Shaping a nanobody interface against a Planctomycetaceae thioesterase family protein

The target was a thioesterase family protein from Planctomycetaceae: MGFLHHSNFLSYFEVGRTELFRAQGGNYRRMEELGLFFVVAQFTVRFRKPARYDDLLTLNTSISRITPAKLEHHYELLRGTDLICLADSVLACVDSTGQVQRIPNNLVQMTSDL

The starting binder was a nanobody (VHH): QVQLQESGGGLVQAGGSLRLSCAASGTTLSKNDMGWYRQAPGKQREWVAGIIRGGILMYADFVKGRFTISRDNAKNTVFLQMNSLKPEDTAVYYCNRMSGYGSYGPGPWGKGTQVTVSS

Backbone model:
Amino acid sequence: MGFLHHSNFLSYFEVGRTELFRAQGGNYRRMEELGLFFVVAQFTVRFRKPARYDDLLTLNTSISRITPAKLEHHYELLRGTDLICLADSVLACVDSTGQVQRIPNNLVQMTSDL
Amino acid sequence: QVQLQESGGGLVQAGGSLRLSCAASGTTLSKNDMGWYRQAPGKQREWVAGIIRGGILMYADFVKGRFTISRDNAKNTVFLQMNSLKPEDTAVYYCNRMSGYGSYGPGPWGKGTQVTVSS
Repeated sequence: MGFLHHSNFLSYFEVGRTELFRAQGGNYRRMEELGLFFVVAQFTVRFRKPARYDDLLTLNTSISRITPAKLEHHYELLRGTDLICLADSVLACVDSTGQVQRIPNNLVQMTSDL
Repeated sequence: QVQLQESGGGLVQAGGSLRLSCAASGTTLSKNDMGWYRQAPGKQREWVAGIIRGGILMYADFVKGRFTISRDNAKNTVFLQMNSLKPEDTAVYYCNRMSGYGSYGPGPWGKGTQVTVSS
């Protein structure tokens, strides 16, 4: 069939949100030095159309919501203008014990409103 | 030792086109998430475009529709086709590995290639 397996999409979305975080001035190494990590609390994927391995696909990633302890993203995977799937994720900021912690303001320059 | 060599820059008039190349030694580019970055004088380096695992393409908002990233695996080369160039696109362009969550960021930077767009 040559169809792209849906489990690969989460990996694409991770790269998308990671680069967006860095483009906004985010620094994962600094977070780790403070003992803080983002973990996925929720992920929803809605498939509109199948995709093949050799399709030319473009990923758009955006921040949909920021709360003191959570970071939410929206993802669109497109073939040209054709929507293949869309997704949403909720990341929680946690310490090494898994306890929810606040996202440090001085580590993230997502926007001046944070 | 990984070495990246950017080429294809030059002077063009606004509205013109350039094709940048990123050749690598010491690594296989198709096994890496690769990105183009640029740095204008007095500004911070900024991400422009990426080609990642699965051949998925990503573009910064300011360049979508004008630039196209691609890869030639046989030549171990990543390209950036730049069309409809504007004076604001004047910068040194670099390629580098895009790093995932928990990584230390891009690897060593090359010399880059100068793109100058005259009005």

The site combined a helical surface, including target Tyr12, Val15, Glu19 and Arg22, with a strand running from target Leu57 to Leu59. In the nanobody's second binding loop, CDR2, Leu57 formed backbone hydrogen bonds with that strand, while Ile52, Ile56 and Met58 met largely nonpolar target residues. CDR3 reached a more polar area around target Glu19, Arg22, Tyr28 and Arg29. Numbering is sequential along each chain and follows no antibody scheme. All structures and binding outcomes were computed, not measured.

In the first step, the predicted outcome of D33W/G55I/S103E was a large loss of binding. Binder Trp33, in CDR1, leaned against target Val15, which aspartate had only grazed. Binder Ile55 gained a backbone hydrogen bond to target Leu57, and the backbone of binder Glu103 bonded to target Arg22. Although binder Met58 lost touch with target Gly16, the contacts mostly grew and did not explain the loss. The starting design remained the current lead.

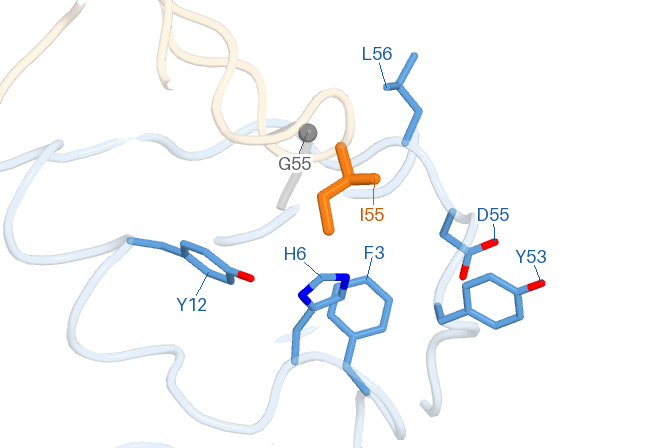
G55I near target Tyr12, Asp55 and Leu56, with the old side chain gray, the new one orange and target residues blue. In every panel, a dashed line is a polar contact in that particular model; the text follows the consensus of the predictions, so the two can differ.

The G55H/S103D variant was predicted to bind better, and became the current lead. Where glycine had scarcely reached the strand, binder His55 rested against target Leu4 and hydrogen-bonded to target Tyr12 and the backbones of Asp55 and Leu57. In CDR3, Asp103 met target Arg29, a suitable partner for an acid. Histidine offers both a flat surface and polar nitrogens, which plausibly suited this mixed patch, though the two changes were not separated.

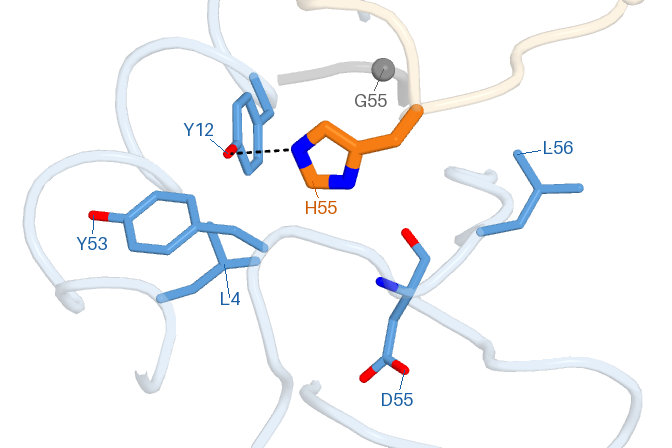
G55H among target Leu4, Tyr12 and Asp55.

With I56V/Y101D/Y104F, predicted binding held steady, and the changes were not kept. The shorter binder Val56 no longer reached target Leu77. Binder Tyr101 had touched target Tyr28 and bonded to the Phe38 backbone, whereas aspartate sat near the like charge of target Glu14. Binder Phe104 found target Arg29 where tyrosine had lacked a stable partner, perhaps offsetting these costs.

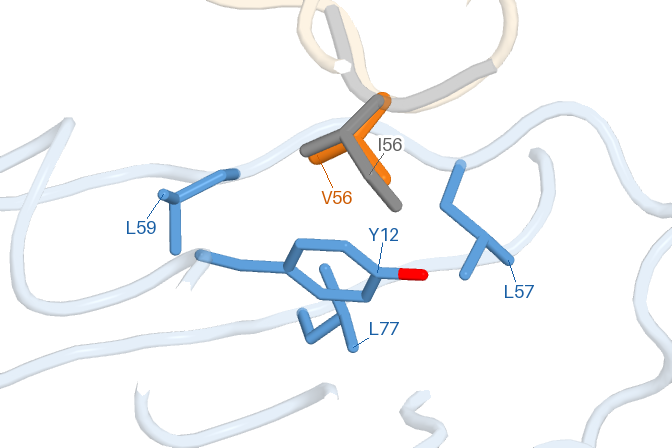
I56V beside target Tyr12, Leu57, Leu59 and Leu77.

The computed outcome of R53S/Y101H was a loss of binding, so the current lead stood. Serine gave up most of binder Arg53's contact with target Tyr12. Binder His101 only skimmed target Tyr28 and lacked tyrosine's bond to the target Phe38 backbone. Both replacements were shorter, so lost reach at either position could have mattered.

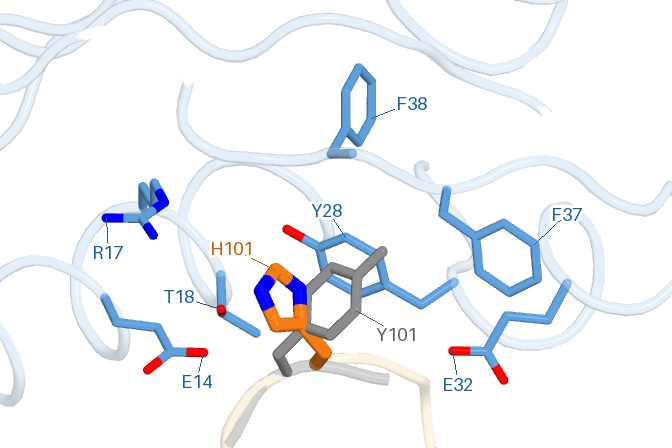
Y101H near target Glu14, Thr18, Tyr28 and Phe38.

The I52L/H55G/Y101G variant bound worse in the model and was set aside. Binder Leu52 touched target Tyr12 as well as Val15, but the glycines removed His55's hydrogen bonds and Tyr101's contacts with target Tyr28 and Phe38. The backbone of binder Gly100 also released target Arg22. Trading rings for flexible glycines probably cost more than leucine could return.

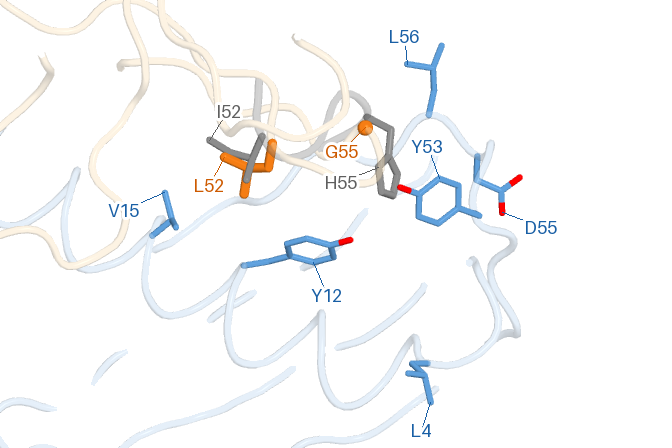
H55G and I52L with target Leu4, Tyr12, Val15 and Asp55.

With R53S/Y59H/Y101F, predicted binding weakened sharply, and the current lead was retained. Binder Ser53 again fell largely short of target Tyr12, and binder His59 lost tyrosine's contact with target Thr58. Binder Phe101 lay against target Tyr28 and Glu14 but had no hydroxyl to offer the Phe38 backbone. Several parts of the interface had thinned together, so no single change could be blamed.

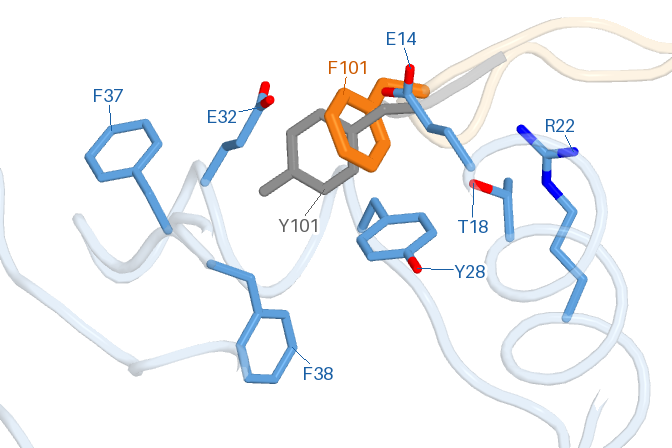
Y101F beside target Glu14, Tyr28 and Phe38.

The predicted outcome of P106S was a gain in binding, and this variant became the current lead. Neither proline nor serine at this CDR3 position made lasting contact with the target, but binder Tyr101 now touched and hydrogen-bonded to target Glu32. Proline restricts the backbone, so replacing it may have let the loop settle more favorably.

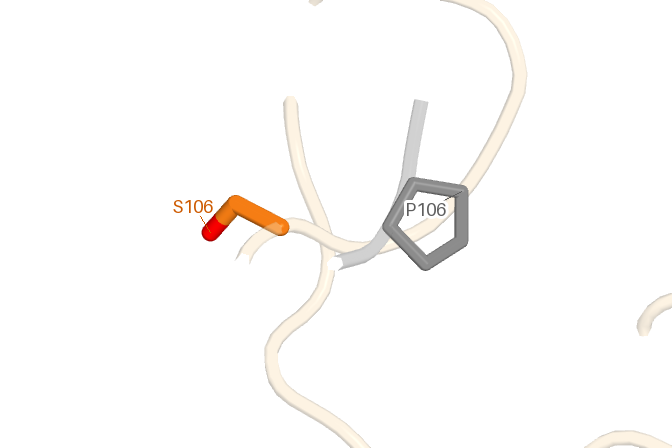
P106S, with no target residue close enough to be drawn.

The Y59F variant was expected to bind about the same, and tyrosine was kept. Either ring lay against target Thr58, suggesting that the hydroxyl contributed little there. Elsewhere, binder Tyr104 picked up contacts with target Glu19 and Ala23, without evident net benefit.

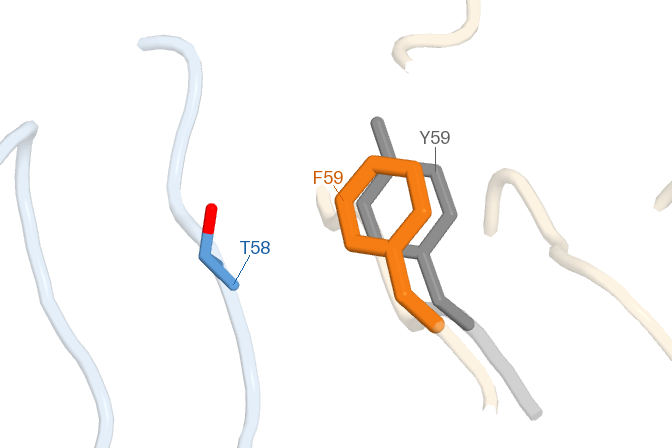
Y59F next to target Thr58.

With L57W, modelled binding fell steeply, and leucine stayed. Binder Trp57 preserved the backbone pairing and touched target Leu57 in addition to Leu56. However, binder Ile52 parted from target Tyr12, and binder Met58 from target Val15. Accommodating the bulky indole at the strand may have shifted CDR2 away from the helix.

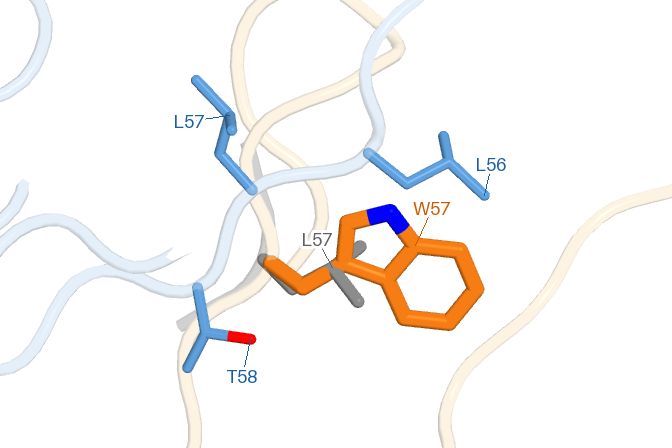
L57W alongside target Leu56, Leu57 and Thr58.

The computed outcome of T28P/K31E/M34I was a gain in binding, and all three changes entered the current lead. None of these CDR1 positions held a stable target contact before or after. The gains appeared in CDR2, where Arg53 hydrogen-bonded to target Ser11, Ile56 reached target Leu59, and binder Leu57 touched target Leu57. CDR1 may have supported its neighboring loop differently, but the contacts did not reveal which change mattered.

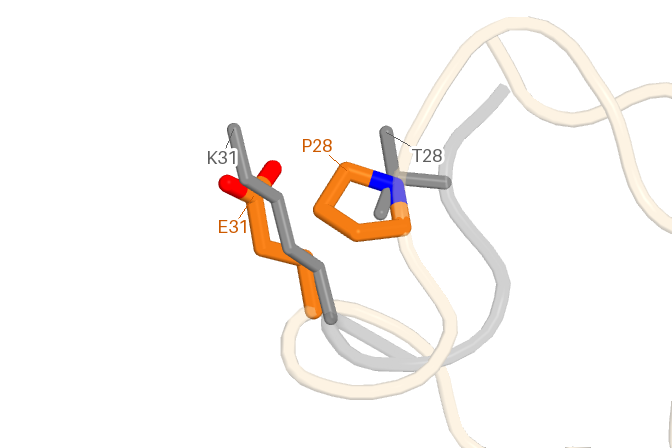
T28P and K31E, with the old binder laid onto the new pose and no target residue close enough to be drawn.

The D103G/Y104G variant was predicted to bind worse and was dropped. In the current lead, binder Asp103 now only brushed the target, whereas binder Tyr104 lay across target Glu19, Arg22 and Ala23, hydrogen-bonding to Glu19 and the Ala23 backbone. The glycines hardly reached Arg22, and binder Gly102 lost its backbone bond to that residue. Removal of the tyrosine seemed the likelier cause, although it was not tested alone.

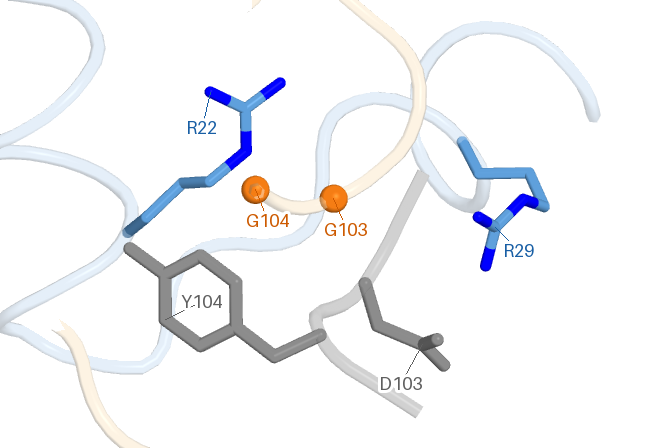
Y104G and D103G near target Arg22 and Arg29, with the old binder laid onto the new pose.

With I56V/G100D, predicted binding was essentially unchanged, and the current lead stood. Binder Val56 kept target Tyr12 and Leu57 but lost Leu59 and Leu77. Binder Asp100 retained glycine's backbone bond to target Arg22 and added a salt bridge to target Arg29, while framework Tyr37 engaged target Glu19. Polar gains may have balanced nonpolar losses, or both may have been small.

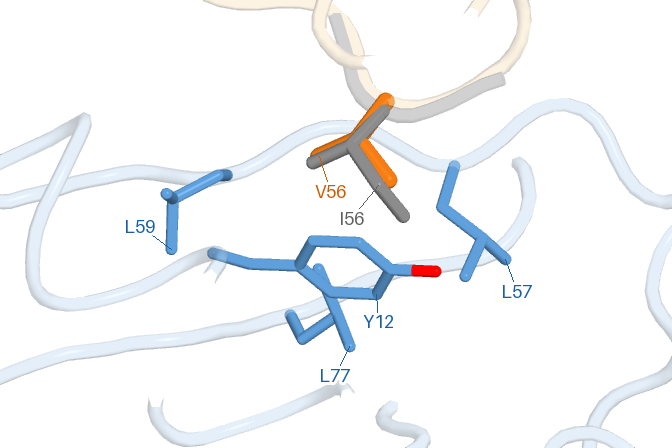
I56V among target Tyr12, Leu57, Leu59 and Leu77.

The modelled outcome of R53L/Y104L was a large loss of binding, and neither change was kept. Binder Leu53 exchanged arginine's hydrogen bond to target Ser11 for contact with target Tyr12. Binder Leu104, lacking both ring and hydroxyl, held none of tyrosine's contacts along the helix. Binder Trp47, Ile56 and Gly102 also lost their links to target Glu19, Leu77 and Arg22, respectively, suggesting a disturbance across the interface.

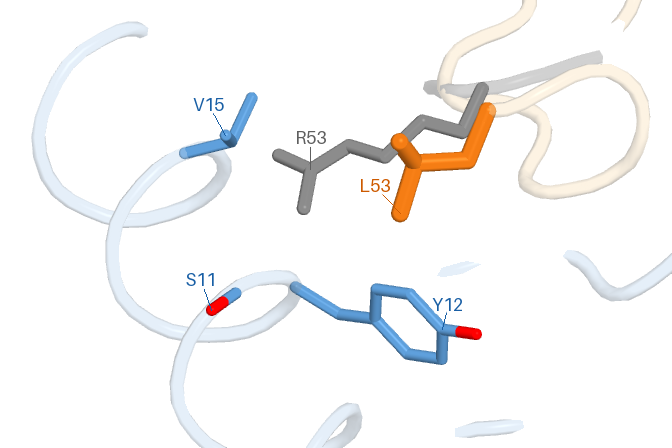
R53L near target Ser11, Tyr12 and Val15.

The Y59N variant was predicted to bind far worse and was discarded. Asparagine only grazed target Thr58, where the tyrosine had rested, and binder Leu57 lost contact with target Leu56. A new bond from binder Tyr37 to target Glu19 did not compensate. Together with the tolerated phenylalanine and the disengaged histidine, this suggested a need for a large, mostly nonpolar ring at binder position 59.

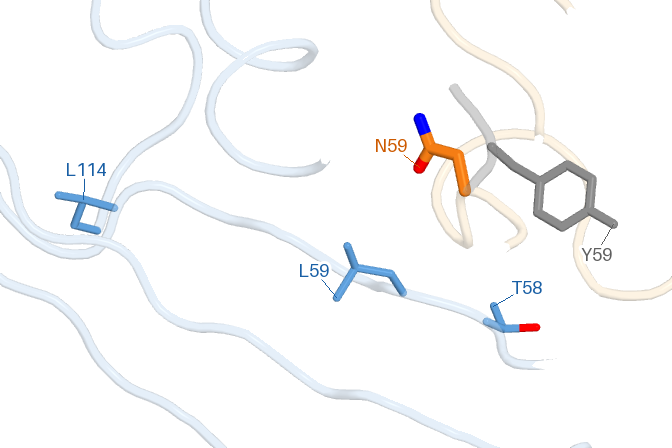
Y59N beside target Thr58, Leu59 and Leu114.

With R53Q, computed binding held steady, and arginine was retained. Glutamine lost the hydrogen bond to target Ser11 and made only glancing contact with target Tyr12, so that bond appeared dispensable. The earlier losses involving binder position 53 may therefore have owed more to the accompanying changes, though serine and leucine need not behave like glutamine.

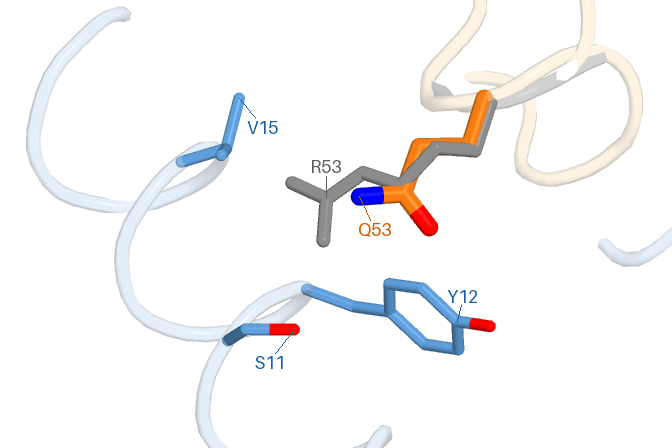
R53Q near target Ser11, Tyr12 and Val15.

The predicted outcome of R53M/M58N/Y101Q was a large loss of binding, leaving the current lead in place. Binder Met53 had no lasting partner in place of target Ser11. Polar Asn58 gave up most of methionine's contact with target Gly16 and Leu59, a surface better matched to a nonpolar chain. Binder Gln101 still touched target Tyr28 but lacked the backbone bonds that Tyr101 had by then formed with target Tyr28 and Arg29. Both loops had lost contacts, and their contributions could not be separated.

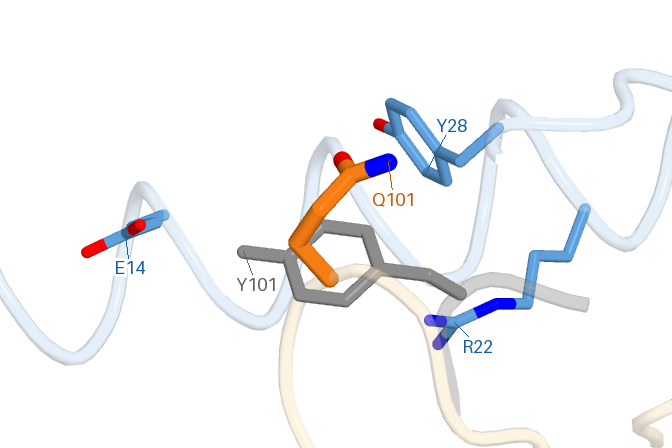
Y101Q beside target Glu14, Arg22 and Tyr28.

The best design carried T28P/K31E/M34I/G55H/S103D/P106S and was predicted to bind far better than the start, with a confidently modelled interface: QVQLQESGGGLVQAGGSLRLSCAASGTPLSENDIGWYRQAPGKQREWVAGIIRGHILMYADFVKGRFTISRDNAKNTVFLQMNSLKPEDTAVYYCNRMSGYGDYGSGPWGKGTQVTVSS

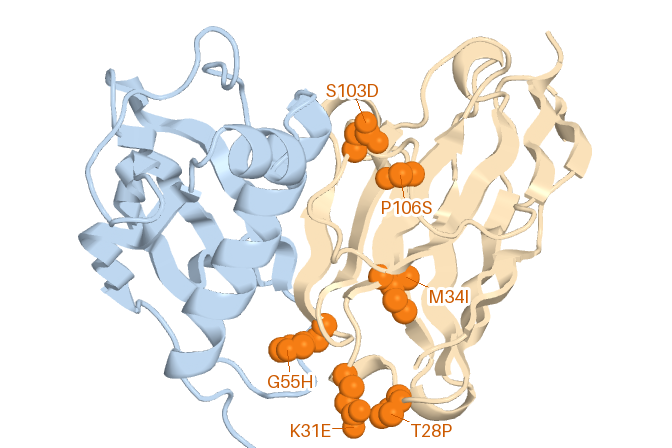
The whole final complex, with the target pale blue, the binder pale orange and side chains that differ from the start as orange spheres.

Overall, the predictions favored a binder whose CDR2 paired with the target strand and surrounded that pairing with well-fitted side chains. These were histidine at 55 to bond with target Tyr12, a branched nonpolar residue at 56, leucine at 57, nonpolar methionine at 58, and tyrosine or phenylalanine at 59 over target Thr58. In CDR3, they favored backbone bonds to target Arg22, tyrosine at 104 along the helix and, less certainly, tyrosine at 101 beside target Tyr28, since one combination tolerated aspartate there. Binder position 53 accepted glutamine, while Ser106 and the combined CDR1 changes appeared to help indirectly. The clearest things to avoid were tryptophan's bulk at binder position 57 and a small polar residue at 59. Evidence from combined changes also argued against glycine at 55, asparagine at 58 and removal of the ring at 104.